Substitutions in a minibinder against a bacterial cytochrome c domain-containing protein

The starting design is an 86-residue helical minibinder that rests its third and fourth helices against a bacterial cytochrome c domain-containing protein. All structures and binding changes described here are computed predictions, not experimental observations.

Target sequence: MKIPVTMGLALALLLACPSSRAQTQGPQGAELAERLGCLACHALNGHGGKLAAPLDGVGARLPPRELAIAIAYPRQRHPRAKMPSYAYLPPMEQAALVKYLEGLK

Starting design: MEEIEKFLEEFSEEDFENFLSGNDFYYRIAFFEQAEILRDMYKDASEEEKKDIRESFRILLKAMAKLLLENGKYEEYEKVMKMLKQ

Here is the predicted structure of the unmutated complex.
């Protein structure tokens, strides 16, 4: 009776593959914008409130640095702005918001 | 609709602390500060402006309800949804 010995080698290599770094990431910027209530005052794609400028195309109008300023220090550029500061958010979440808004072109 | 307007006019910081207990503290700050801004705008608003402010507040509460549901805070979620349905 013959035993096929060669079949095991290919399977062992597949099992030894280290996990790719499945990057545990914080919430996606779109999800975070919704969780924080940004659409209560800002519209996007015709959805949301009417009290502030729509977010549509904001990434084409403002560079990332200005988006970051608008989020963390809204009254720096607009002293009478009625938008809360989000400077207290963790840095990764602020960056996720900026990246999301930058992509709205 | 009447419940939404009553809550907009009458909420306290403690209401948001109770809804969002056990959540990261910055969500409590975000929702409470936005609610305060909307209430301050509401008290001096025209009737047309009040309609838009009530809609913004409704959307804010929907965002809070979604967060509550995602975090398994079902009792708080149901309280918010009850206001949104009326």

Along binder helix 3, Y26, I29 and A30 meet target Y88, Y27 lies against target R35 and L36, and E33, Q34, I37 and M41 cover the target's K82–P84 loop. From helix 4, I53, S56, I59 and L60 face the target surface around A40 and L51, while K66 and E70 form salt bridges with target E34 and R35, respectively. All substitutions are in the binder, and each trial is built on and compared with the baseline, the best design so far.

Trial 1, F31Y+Q34T, gives improved predicted binding. F31 only grazes target R35, whereas Y31 hydrogen-bonds to its backbone and lies against R35 and L36. T34 gives up the glutamine's hydrogen bond to the target L36 backbone and only brushes P84 and Y86. The added hydroxyl plausibly outweighs that loss, although the substitutions are not separated. Both enter the baseline.

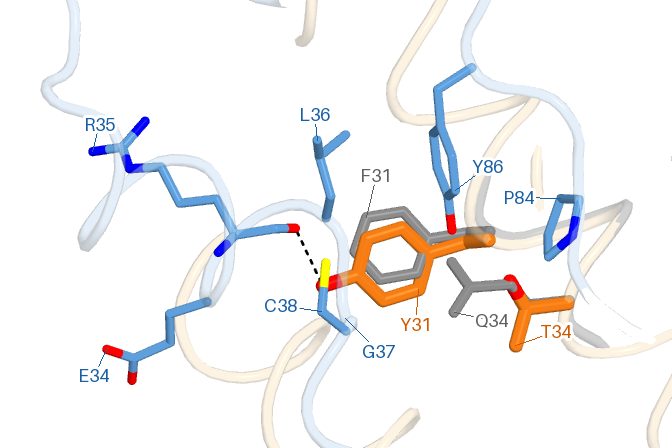
F31Y and Q34T near target R35, L36, P84 and Y86, with old side chains gray, new ones orange and target residues blue. Each close-up shows one of several predicted models, with close polar atoms joined by dashes; some don't hold up in repeat predictions, and the text doesn't count them.

Trial 2 evaluates Y26F+L38Y+L60I, which is predicted to bind far more weakly than the baseline. There, Y26 hydrogen-bonds to target E93; F26 lacks the hydroxyl and leaves both E93 and Y88. Y38 presses on target C41, and I60 adds contact with G37. The binder shifts and loses the backbone hydrogen bond from its A30 to target Y88, so the damage may extend beyond any one site.

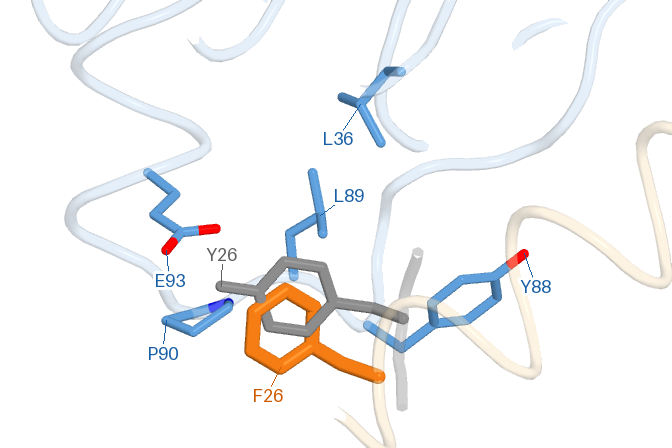
Y26F beside target Y88, L89, P90 and E93.

In trial 3, K43E+D44E has a predicted hold about as firm as the baseline's. Neither position makes lasting contact with the target before or after, which probably explains why the charge reversal is tolerated. The baseline is unchanged.

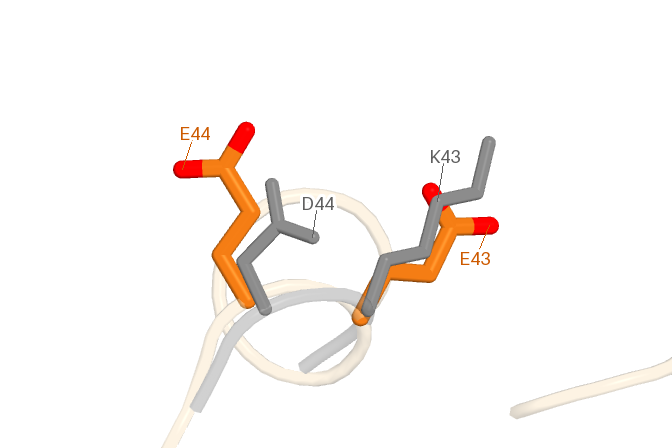
K43E and D44E, with no target residue close enough to draw.

In trial 4, M41V+L60I+E70F is computed to be weaker than the baseline. M41 spans target L51 and K82, but the shorter valine reaches only K82. I60 moves from target A40 to G37, and F70 replaces the salt bridge to R35 with a glancing contact. Any of these could contribute.

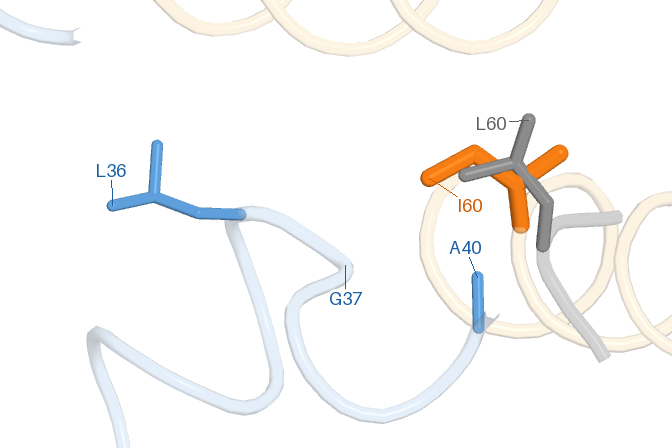
L60I beside target L36, G37 and A40.

Trial 5 makes Y27M+M41F, a weaker predicted binder. M27 preserves the tyrosine's contacts with target R35 and L36, but F41 loses L51, and binder A30 loses its hydrogen bond to target Y88. Since valine and phenylalanine both miss L51, methionine's flexible reach may matter more than bulk.

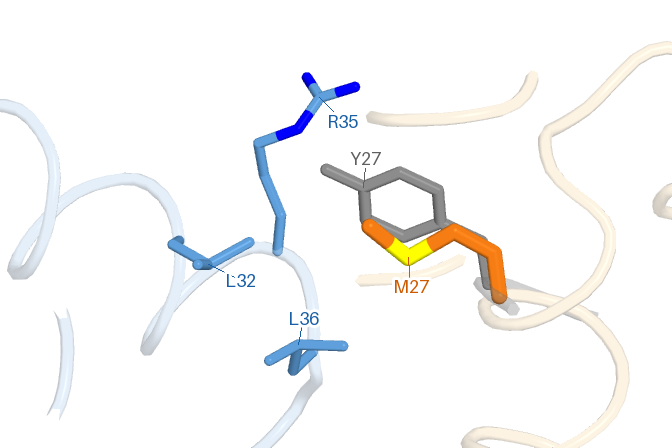
Y27M beside target L32, R35 and L36.

The trial 6 variant, Y26T+L60F+E70S, looks worse than the baseline in the prediction. T26 retains target Y88 and L89 but no longer reaches P90 or E93. F60 only skims target A40, which leucine sits against, and S70 loses R35. A new hydrogen bond from binder E33 to the target S85 backbone apparently does not compensate.

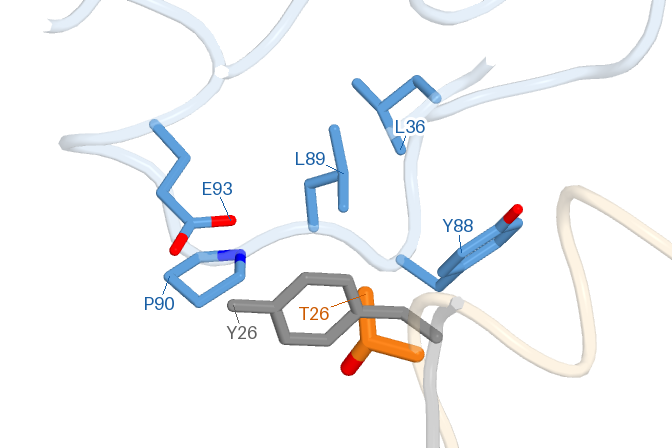
Y26T beside target Y88, L89, P90 and E93.

Trial 7, F25P+Y31N+L67Q, gives poorer predicted binding. N31 hydrogen-bonds to the backbones of target R35 and G37 but lacks the ring that covers R35 and L36, suggesting that hydrogen bonding alone is insufficient here. P25 loses a faint contact with target Y88, while Q67 stays against R35 as leucine does.

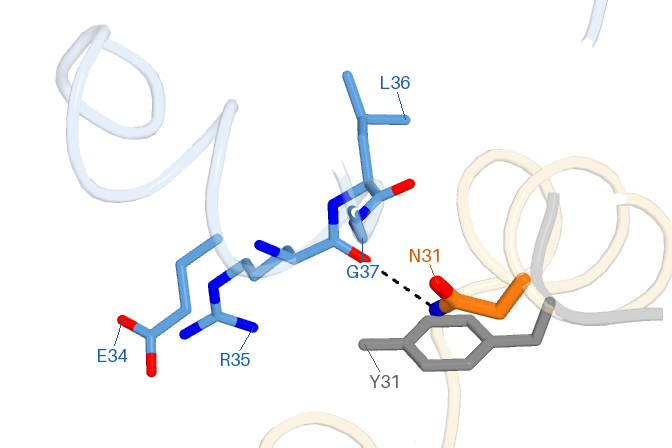
Y31N beside target R35, L36 and G37.

Trial 8 evaluates I59T+Y74F, which is expected to bind more weakly. I59 touches target A40 and G48, whereas the smaller, more polar threonine keeps only A40. Position 74, in helix 5, stays clear of the target, so reduced nonpolar contact at 59 is the likelier cause.

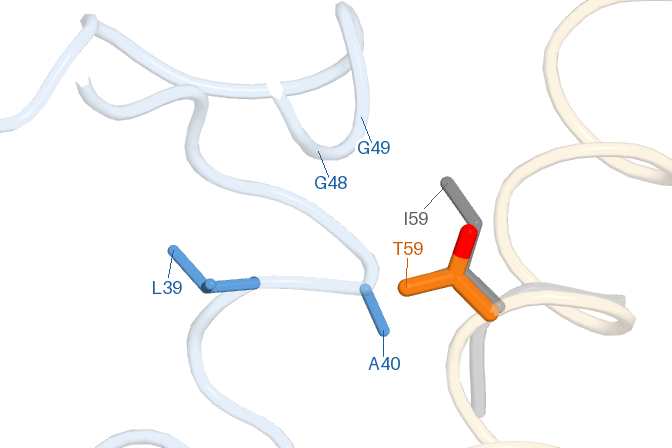
I59T beside target A40 and G48.

In trial 9, L38F+S56T has a far looser predicted hold. F38 makes fuller contact with target C41 and L51 than leucine does. T56 still touches target L51 and lies against A40, but loses the serine's hydrogen bond to the A40 backbone despite having a hydroxyl. Added bulk may crowd this patch and disturb the bond's geometry.

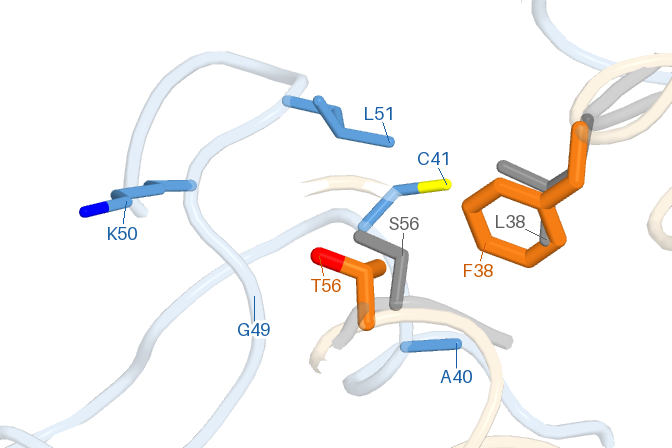
L38F and S56T beside target A40, C41 and L51.

In trial 10, Y27W+L38Q+S56Y is computed to be weaker than the baseline. W27 adds contact with target L32. Y56 extends along target G49, K50 and L51, giving up the A40 backbone hydrogen bond, while binder I53 loses L51. Q38 now bonds to that backbone instead, which may soften the loss relative to trial 9.

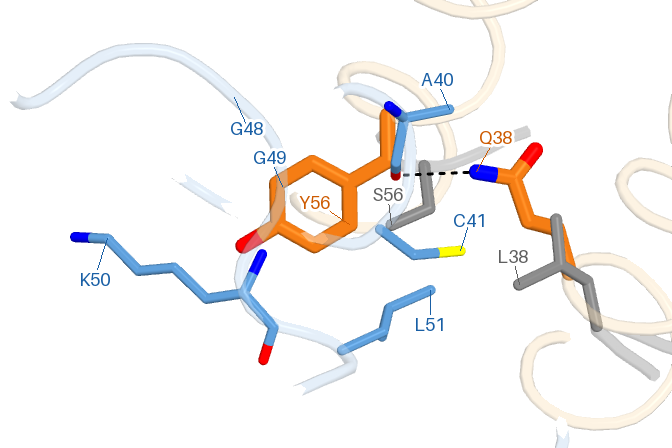
L38Q and S56Y beside target A40, G49, K50 and L51.

Trial 11 makes I37L+S56V+L69K, a far weaker predicted binder. L37 keeps the isoleucine's contacts with target K82, M83 and P84, and position 69 remains out of contact. V56 fits against target A40, C41 and L51 but cannot hydrogen-bond through its side chain, again pointing to the serine's bond as important.

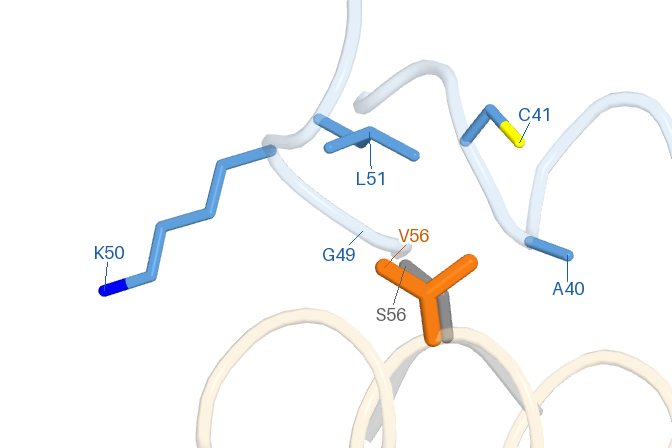
S56V beside target A40, C41 and L51.

The trial 12 variant, F11L+Y26D+Y31F, is modelled as a worse binder. D26 keeps only a trace of contact with target Y88 and places a negative charge on the side facing E93. Returning to F31 removes the hydrogen bond to target R35 and most of the ring's contact. Position 11 is away from the interface.

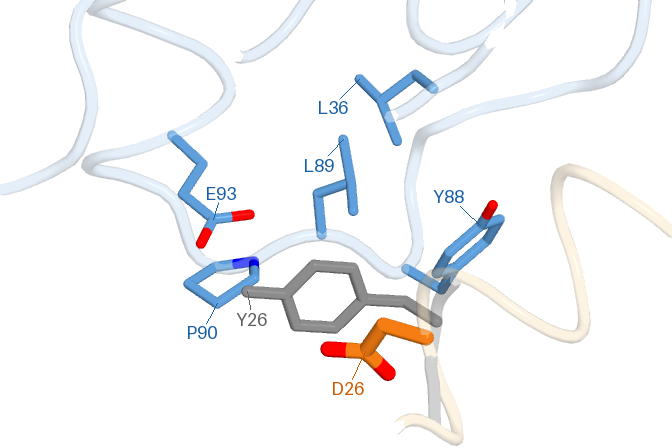
Y26D beside target Y88, L89, P90 and E93.

Trial 13, E2S+I4L+A63T, gives improved predicted binding. A63 only brushes target E34 and G37, whereas the larger threonine settles against R35, and binder Y26 gains contact with target L36. Positions 2 and 4 do not engage the target, making T63 the most plausible contributor, though it is not tested alone. All three substitutions are carried forward.

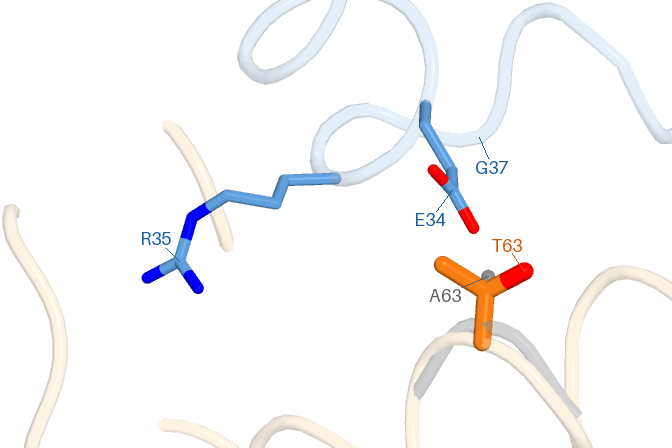
A63T beside target E34, R35 and G37.

Trial 14 evaluates Y31W+E33F+T34G, which is predicted to bind more weakly than the new baseline. W31 keeps the hydrogen bond to the target R35 backbone but no longer nestles against R35 and L36. F33 touches target P84 as glutamate does, and G34 grazes it, though glycine may destabilize the helix. Binder Y26 and Y27 also lose hydrogen bonds to target E93 and R35, respectively.

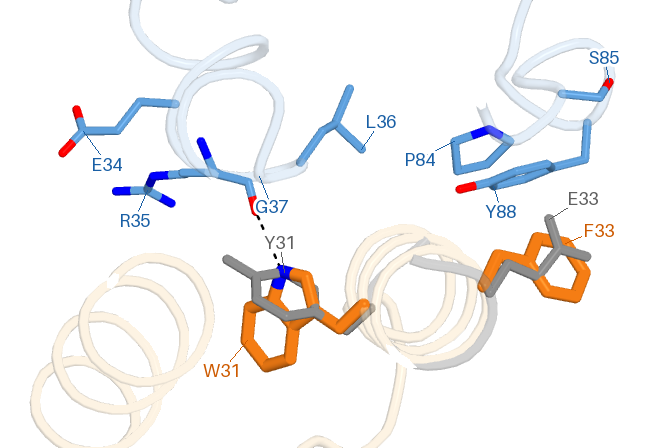
Y31W and E33F beside target R35, L36 and P84.

In trial 15, N18E+Y26K+E70D has a firmer predicted hold. K26 gives up the tyrosine's contacts with target L36 and P90, but lies along Y88 and L89, makes a backbone hydrogen bond to Y88 and forms a salt bridge with E93. Lysine's long stem and charged tip seem suited to this nonpolar patch with an acidic edge. Position 18 makes no contact. The salt bridges from binder positions 70 and 66 to target R35 and E34 disappear, so neither appears essential. This variant becomes the baseline.

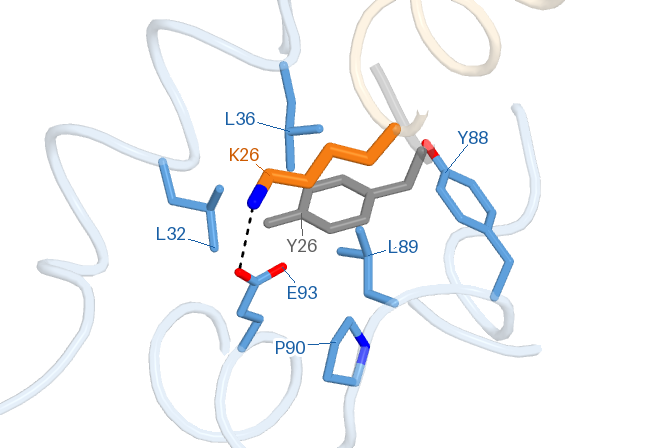
Y26K beside target Y88, L89 and E93.

In trial 16, K26R+E33H is computed to be weaker than the baseline. R26 reproduces the lysine's interactions, including the salt bridge to target E93, and H33 stays against P84. Binder Y31 loses target L36 while F25 gains Y88, but the contacts offer no clear explanation.

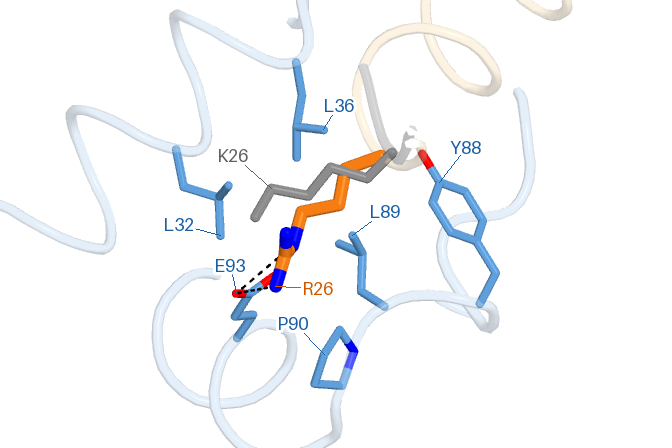
K26R beside target Y88, L89 and E93.

Trial 17 makes Y27H+L67R, a far weaker predicted binder. H27 keeps target L36 but loses R35. R67 replaces a lightly touching leucine with a positive charge close to target R35, which probably causes repulsion. Binder K26 also sits less closely against target E93.

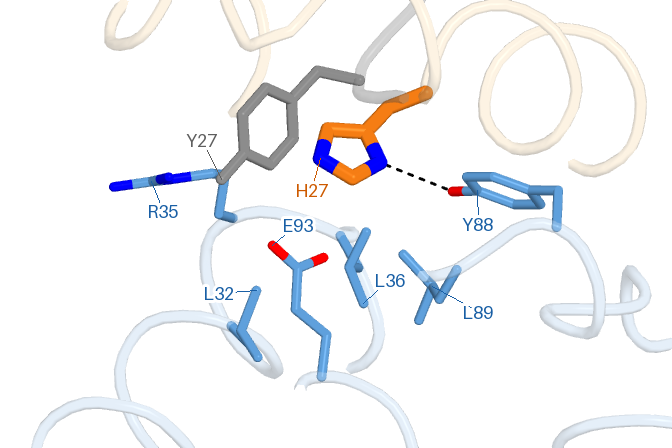
Y27H beside target R35 and L36.

The trial 18 variant, S56F+L67Y, looks far worse in the prediction. F56 trades the serine's A40 hydrogen bond and L51 contact for nonpolar contact with target G37, A40 and P84, while Y67 leaves R35. Binder I59 and Y31 lose target A40 and L36, respectively, suggesting that the ring at 56 disturbs the wider fit.

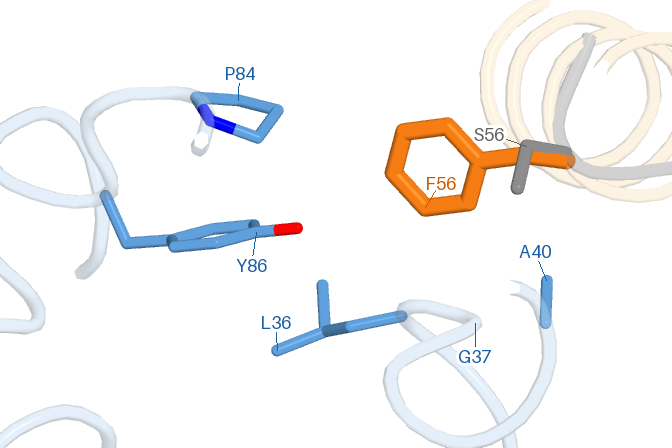
S56F beside target G37, A40 and P84, with the old binder overlaid on the new pose.

The best design is that of trial 15, carrying E2S+I4L+N18E+Y26K+F31Y+Q34T+A63T+E70D. It is predicted to bind far better than the starting design, with a confidently modelled interface that also includes a salt bridge from binder D40 to target K82.

Final design: MSELEKFLEEFSEEDFEEFLSGNDFKYRIAYFETAEILRDMYKDASEEEKKDIRESFRILLKTMAKLLLDNGKYEEYEKVMKMLKQ

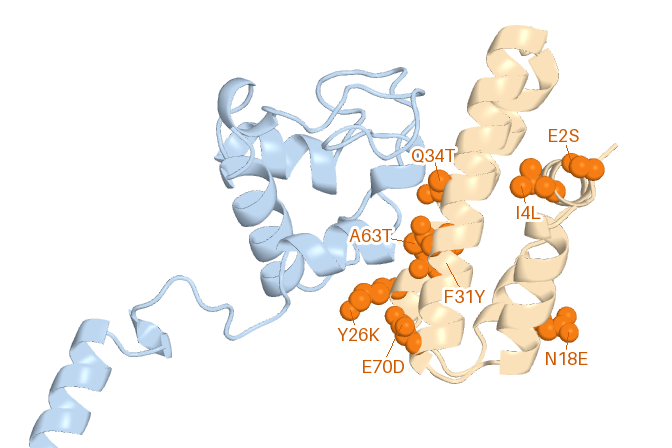
The final complex, with the target pale blue, the binder pale orange and side chains that differ from the start as orange spheres.

For this target, the predictions favor a binder that combines nonpolar contact with well-placed polar groups, although every trial changes several positions and individual preferences remain inferences. On helix 3, they favor lysine at 26 to follow target Y88 and L89 and pair with E93, tyrosines at 27 and 31 against R35 and L36, and flexible methionine at 41 to span L51 and K82. On helix 4, they favor small, hydrogen-bonding serine at 56 for the target A40 backbone, aliphatic side chains at 59 and 60 over A40, and threonine at 63 against R35. They disfavor larger residues at 56, aromatic rings at 38, short or acidic side chains at 26, and positive charge at 67 beside target R35.